Recognition of a bacterial MaoC-like domain by a designed minibinder

The starting design was a 78-residue minibinder that laid a helix across the strands of its target, a bacterial MaoC-like domain-containing protein.

Target sequence: MLILLILFQVNWNFRAPVRPGDTITGEVTVTQVRPDKPITDLDTRVVRGDGIVALQGSAVCYTMPLAR

Starting binder sequence: QNEDLAYSIAAEMSVLMAATRRAMREIRRGKKSAKGFRVTLPMTVSDEIYEEYREEALAAVEADPNHFSGRMALIDED

The two are predicted to dock like this:
Amino acid sequence: MLILLILFQVNWNFRAPVRPGDTITGEVTVTQVRPDKPITDLDTRVVRGDGIVALQGSAVCYTMPLAR
Amino acid sequence: QNEDLAYSIAAEMSVLMAATRRAMREIRRGKKSAKGFRVTLPMTVSDEIYEEYREEALAAVEADPNHFSGRMALIDED
Repeated sequence: MLILLILFQVNWNFRAPVRPGDTITGEVTVTQVRPDKPITDLDTRVVRGDGIVALQGSAVCYTMPLAR
Repeated sequence: QNEDLAYSIAAEMSVLMAATRRAMREIRRGKKSAKGFRVTLPMTVSDEIYEEYREEALAAVEADPNHFSGRMALIDED
């Protein structure tokens, strides 16, 4: 099954650079799901291996099934 | 042209897109209450990731990533 995934209405604060060879961890937390709508609200964050938050913010995720 | 900023954006987009795809897949597989569901995904940043996302990351830099929410569409292909 193919699903179109679109992040829109992102609000991302870039706080620190990420360099080649760094290990980073992405964290996505679902804050709201609308059962009647293909819209999911997310808290998003990226943390470097040294514990510094490189990105903090939120996003709205739209999903649309393309085939059954 | 700020390739250093574009590099960081590409890496951050990549890991957040991957984590989001995993979260949506897990929700569809059987979690009925998704509120509060969290995915954490480690990734090692490489030039291959930058090359994959370069055009999108450079476009986000041109649109002011702090003012213009850098959006991108990731389509499940195949």

Along the binder's first helix, Ile9, Glu12, Val15, Leu16 and Ala19 faced a hydrophobic surface that included target Trp12, Phe14, Val18, Val28, Val46 and Leu55. The binder's first strand, Gly36 to Val45, paired through backbone hydrogen bonds with the target segment from Gly21 to Val30. Every structure and binding outcome described here was predicted by computation, and none was measured. Each variant was made from the running best and compared with it.

Variant 1. In this binder, A73E was predicted to boost binding. Ala73, on the third strand, had only grazed target Leu5, and the glutamate lay just as lightly against Leu4 and Leu5. Elsewhere, binder Ser8 gained packing with target Val18, and binder Phe68 with target Val10. The local contacts did not explain the gain. This variant became the running best.

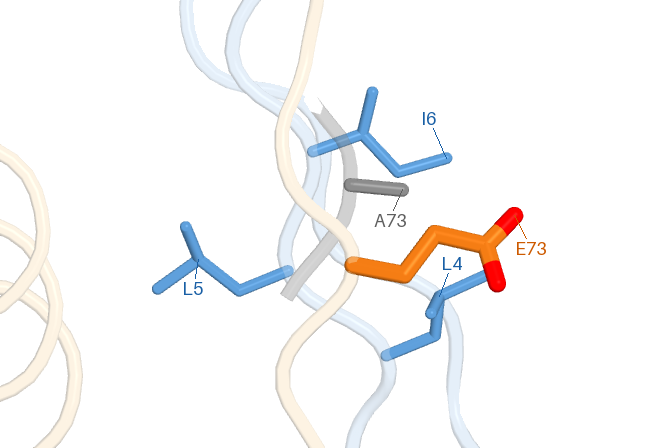
A73E beside target Leu4, Leu5 and Ile6, with the old side chain gray, the new one orange and target residues blue. Each close-up shows one of several predicted models, with close polar atoms joined by dashes; a bond that most other predictions lack is treated as absent in the text.

Variant 2. With S8L, P65L and G70V, the complex was expected to form less readily. Binder Leu65 settled against target Phe14, and binder Val70 made a backbone hydrogen bond with target Leu7. In the helix, however, leucine could not replace the hydrogen bond from Ser8 to the backbone of target Val18. That loss may have contributed, although no mutation was isolated.

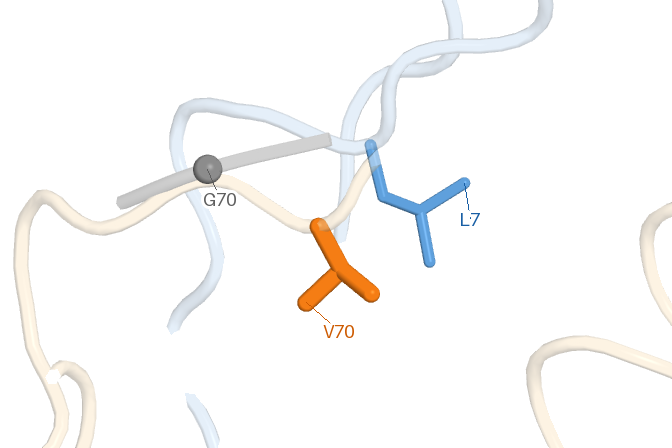
G70V near target Leu7, with the old binder laid onto the new pose.

Variant 3. With Y7K present, the binder's modelled hold on the target stayed about the same. The helix residue Tyr7 had rested on target Pro20, whereas lysine found no lasting partner. The ring contact appeared dispensable, perhaps because binder Val45 now packed against that proline. The mutation was not kept.

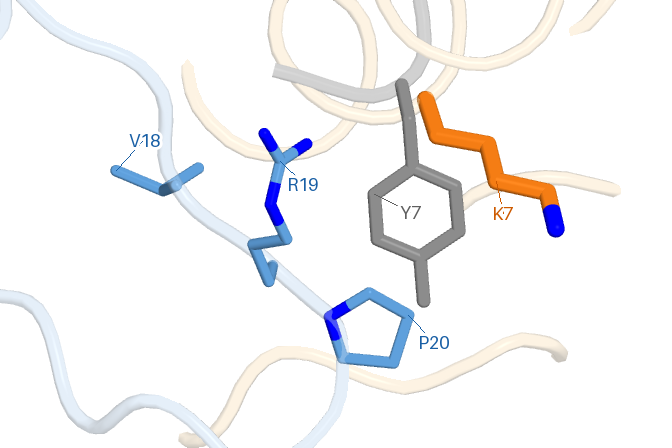
Y7K with target Val18, Arg19 and Pro20.

Variant 4. On the computed evidence, L16N, A34V and N66I together were a large loss for binding. Binder Leu16 had nestled among target Trp12, Thr44, Val46 and Leu55, of which asparagine retained only Trp12. In the binder's loops, Val34 eased away from target Val33, while Ile66 gained target Phe14. A polar amide in a hydrophobic hollow seemed the likeliest cause.

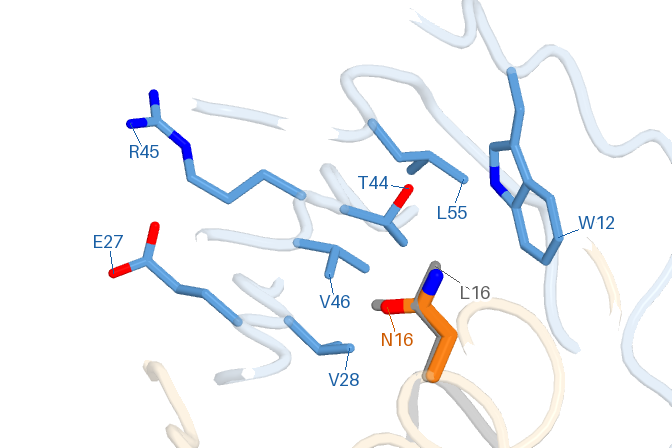
L16N among target Trp12, Thr44, Val46 and Leu55.

Variant 5. In this binder, S8N, T20D and K35R were predicted to reduce binding sharply. Binder Ser8 had hydrogen-bonded to target Val18, binder Thr20 had lain against target Leu5 and Cys61, and binder Lys35 had made only glancing contact. The variant could not be placed reliably, so its contacts were unknown. Burying a charged aspartate among nonpolar groups was one plausible penalty.

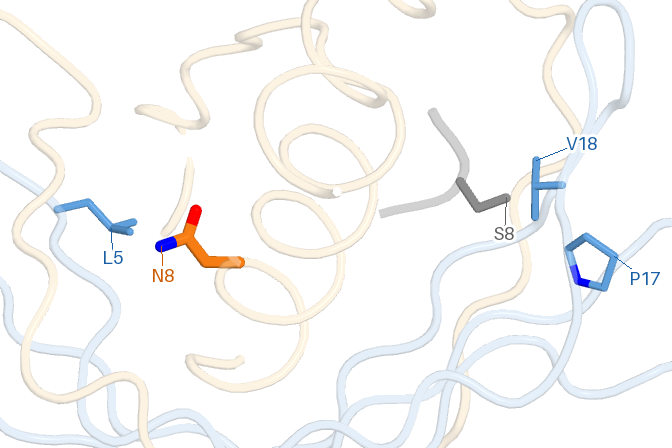
S8N near target Pro17 and Val18, with the variant laid onto the earlier design's pose.

Variant 6. After I75Y, the complex was expected to form about as readily as before. Ile75, on the third strand, had brushed target Leu2 and Ile3. Tyrosine packed against target Ile3 and Leu5 and made a backbone hydrogen bond with the former. The added contacts brought no evident advantage, and the running best stood.

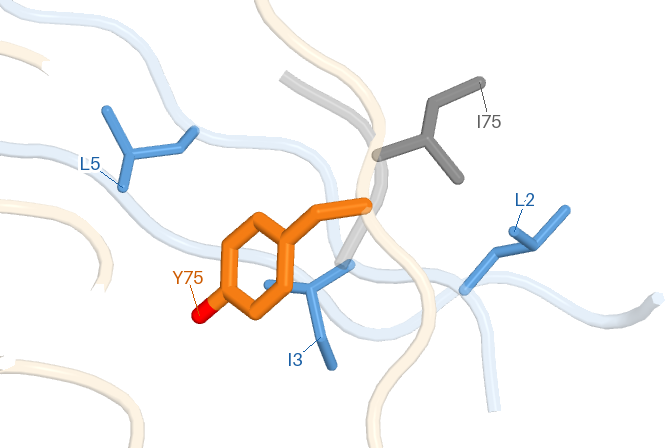
I75Y with target Leu2, Ile3 and Leu5.

Variant 7. With E12R, N66D and H67S present, the binder's predicted hold loosened. Binder Arg12 kept the glutamate's contacts with target Phe14, Val18, Val46 and Leu55 and added hydrogen bonds to the target backbone at Ala16 and Ala54. Binder positions 66 and 67 lost their faint contacts around target Trp12. The new bonds may not have repaid the cost of partly burying a positive charge.

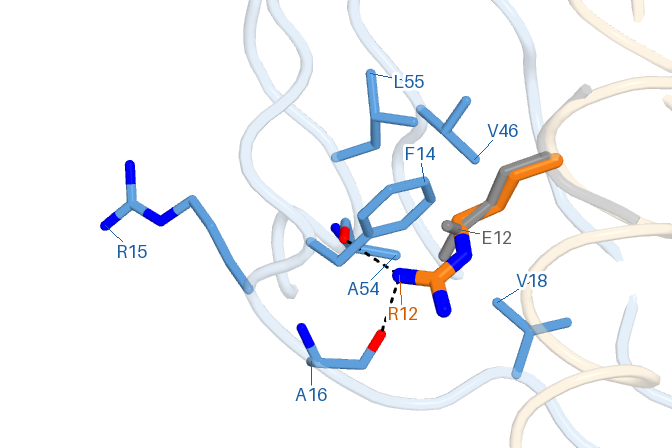
E12R among target Phe14, Ala16, Val18, Ala54 and Leu55.

Variant 8. Judged by the prediction, E12R, H67S and R71P were a loss for binding. Binder Arg12 made the same hydrogen bonds but gave up target Val18. Binder Ser67 skimmed target Val10, and binder Pro71 gained a backbone bond with target Leu7. Because E12R and H67S had again appeared together, their effects could not be separated.

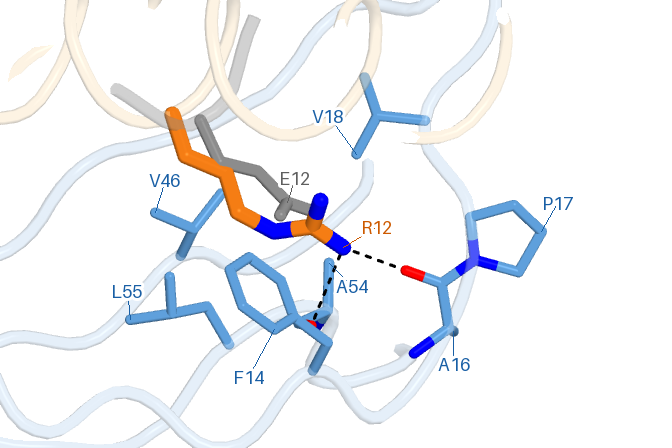
E12R with target Ala16, Val18, Val46 and Ala54.

Variant 9. In this binder, G70I did not appreciably alter predicted binding. Gly70, on the second strand, had scarcely reached target Leu7, Phe8 and Val10, while isoleucine packed against Val10. Binder Ser8 and Glu12 meanwhile lost packing with target Val18, possibly offsetting the new contact. Glycine was retained.

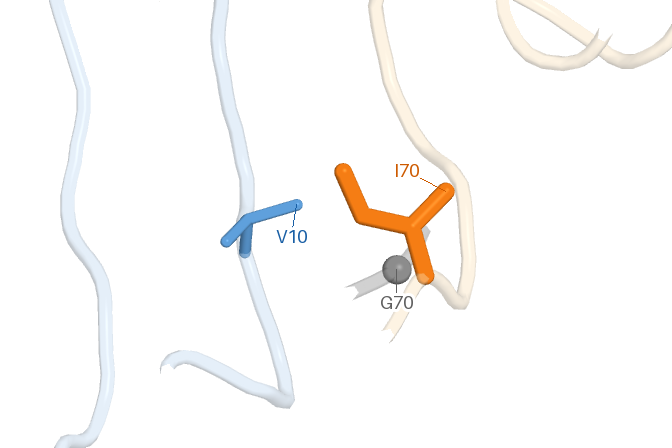
G70I beside target Val10.

Variant 10. Once the binder carried I9G, its complex was expected to form less readily. Binder Ile9 had leaned on the ring of target Phe14, which glycine hardly reached. This single mutation suggested that the hydrophobic contact mattered, although glycine's flexibility could also have destabilized the helix.

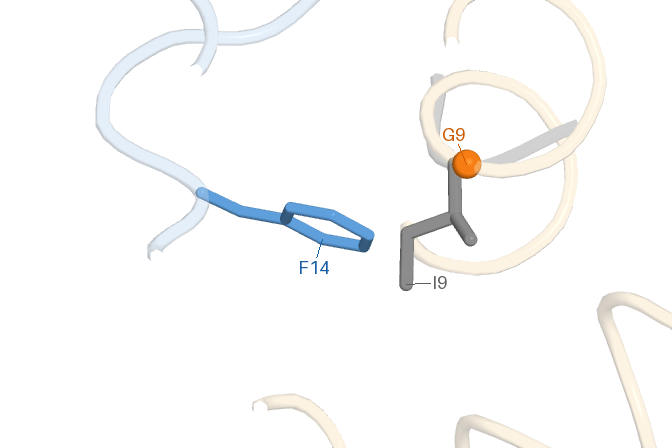
I9G beside target Phe14.

Variant 11. With L41F in place, the computed hold was essentially unchanged. Leucine and phenylalanine made the same backbone hydrogen bond from the binder's first strand to target Gly26. This position apparently engaged the target through its main chain, leaving little for a larger side chain to add. The running best kept leucine.

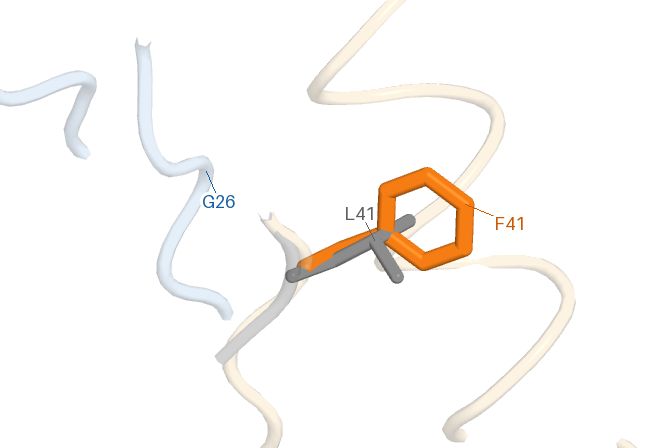
L41F beside target Gly26.

Variant 12. As modelled, G70Y was a non-event for binding. Despite its bulk, tyrosine approached target Leu7, Phe8 and Val10 as tenuously as glycine had. Together with the isoleucine result, this implied spare room around binder position 70 and little reward for filling it. The mutation was dropped.

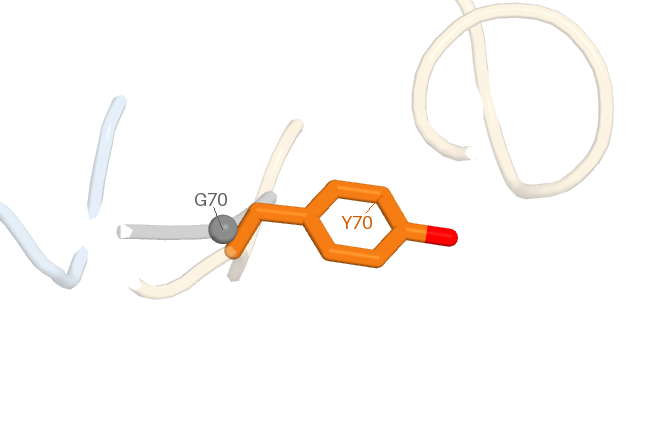
G70Y, with no target residue close enough to be drawn.

Variant 13. In this binder, A19E was predicted to reduce binding greatly. The methyl group of binder Ala19 had sat against target Val28. Glutamate pressed on target Gly26, Glu27 and Val28 and hydrogen-bonded to their backbone, but binder Arg38 and Thr44 lost their hydrogen bonds to target Thr29 and Thr23, respectively. A long, charged side chain probably suited neither the tight space nor its seclusion from water.

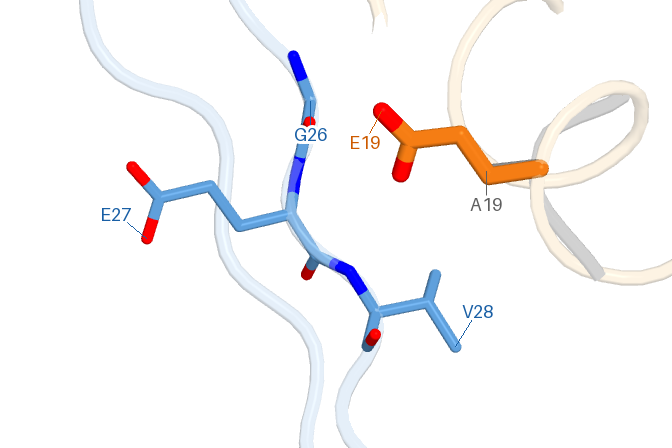
A19E with target Gly26, Glu27 and Val28.

Variant 14. With E12Q, R28Y and P42T, the complex was expected to form more readily. Binder Gln12 relinquished target Phe14 but kept Val18, Val46 and Leu55, now without bringing a charge to them. Binder Tyr28 met target Ile3, as arginine had. Where binder Pro42 had made only slight contact, threonine hydrogen-bonded to target Thr25. Binder Asn66 and Met72 also gained backbone bonds to the target. Easier burial of a neutral amide and removal of proline from a strand were both plausible benefits. All three mutations entered the running best.

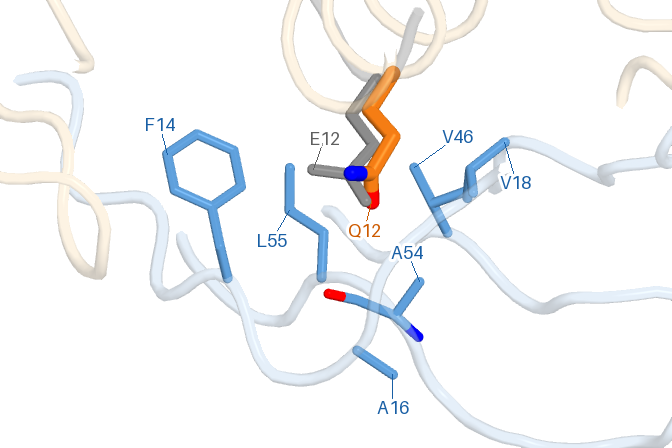
E12Q among target Phe14, Val18, Val46 and Leu55.

Variant 15. With I9L, L16K and L41F present, the binder's modelled hold slackened. Binder Leu9 still met target Phe14, and binder Phe41 kept the bond to target Gly26. Binder Lys16 retained target Trp12 and Thr44 but lost Val46 and Leu55, as asparagine had. The parallel pointed to a need for a nonpolar side chain at position 16, though neither replacement was tested alone.

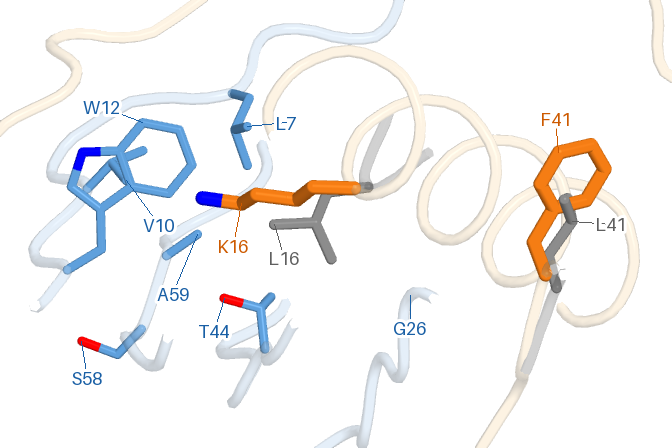
L16K and L41F with target Trp12, Gly26 and Thr44.

Variant 16. On the computed evidence, K35I, F37Y and L74Q were a loss for binding. Binder Ile35 added target Gln32 to the existing Thr31 contact, and binder Tyr37 preserved the packing and backbone bond with target Val30. Binder Gln74 kept its backbone bond to target Leu5 but lost the leucine's packing there. That loss of hydrophobic contact may have been responsible, though the other mutations could not be excluded.

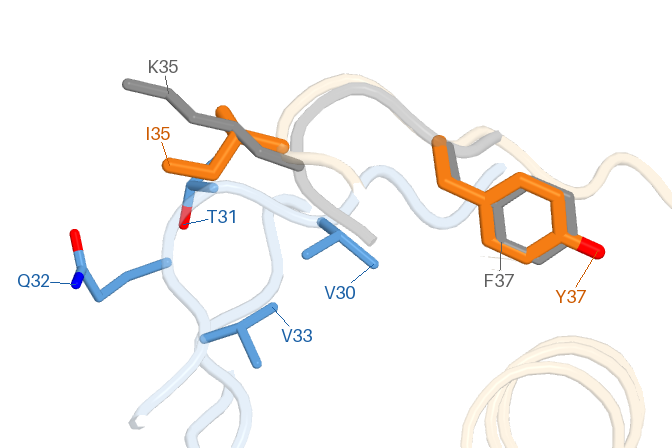
F37Y and K35I with target Val30, Thr31, Gln32 and Val33.

Variant 17. In this binder, Y28R was predicted to boost binding. The restored arginine lay against target Ile3 just as tyrosine had, and small shifts elsewhere offered no clear explanation. The reversal implied that the gain in variant 14 had come from E12Q, P42T or both, despite the tyrosine. This variant became the running best.

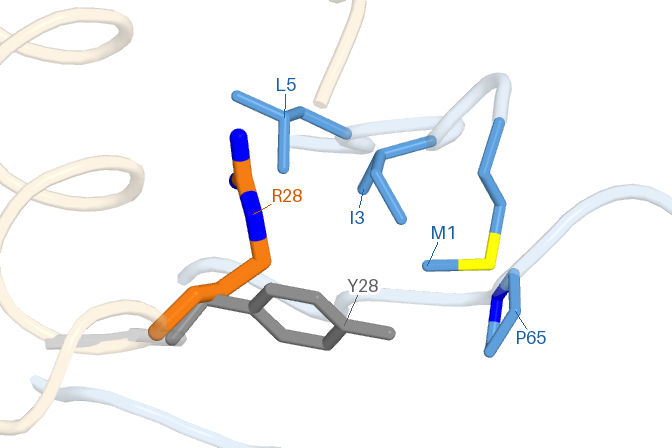
Y28R with target Met1, Ile3, Leu5 and Pro65.

Variant 18. After I9V, the complex was expected to form about as readily. Valine preserved the isoleucine's packing against target Phe14. Set beside the glycine result, this suggested that a smaller hydrophobic side chain sufficed as long as it reached the ring. Isoleucine was retained.

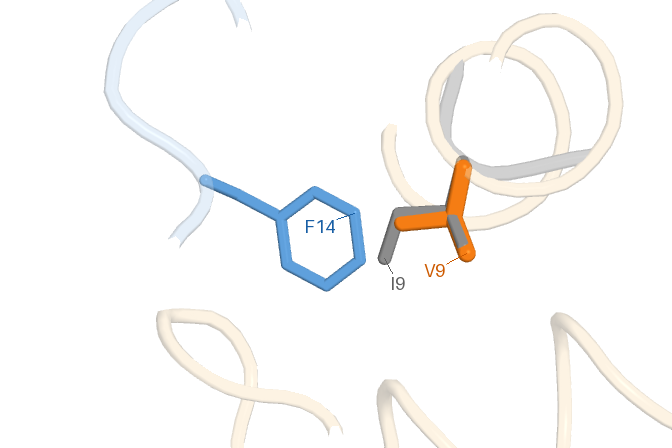
I9V beside target Phe14.

The best design overall was variant 17, which differed from the start by E12Q, P42T and A73E. It was predicted to bind far better than the starting design, and its interface was modelled with confidence.

Final binder sequence: QNEDLAYSIAAQMSVLMAATRRAMREIRRGKKSAKGFRVTLTMTVSDEIYEEYREEALAAVEADPNHFSGRMELIDED

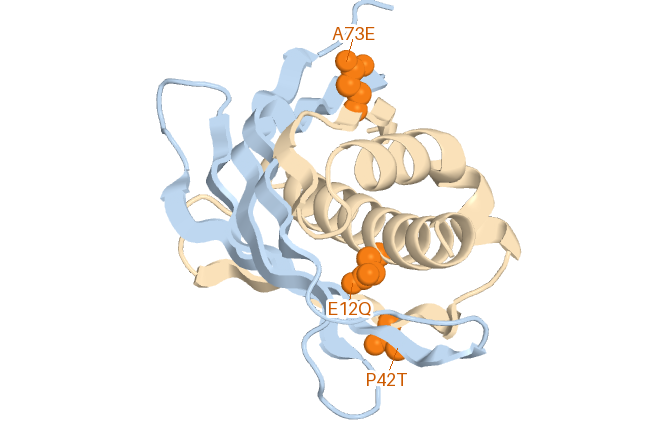
The whole final complex, with the target pale blue, the binder pale orange and side chains that differ from the start as orange spheres.

The predictions favored a helix covering the target's hydrophobic face, supported by backbone pairing along two target segments. The binder's first strand followed target Gly21 to Val30, while binder residues 66 to 78 followed target Phe14 back to Met1. On the helix, the preferred side chains were isoleucine or valine at position 9 against target Phe14, leucine at 16 among target Trp12, Val46 and Leu55, and a small alanine at 19 against target Val28. Neutral glutamine at binder position 12 and hydrogen-bonding threonine at 42 were favored as a pair. Arginine was preferred to tyrosine at 28, and glutamate to alanine at 73, for reasons the contacts left open.

The predictions argued most directly against glutamate at binder position 19 and glycine at 9. Combined mutations also cast doubt on polar or charged residues at 16, aspartate at 20, arginine at 12 and the replacement of binder Ser8 or Leu74. Binder positions 7, 41, 70 and 75 tolerated the single mutations tried, but extra bulk or contact there brought no predicted gain.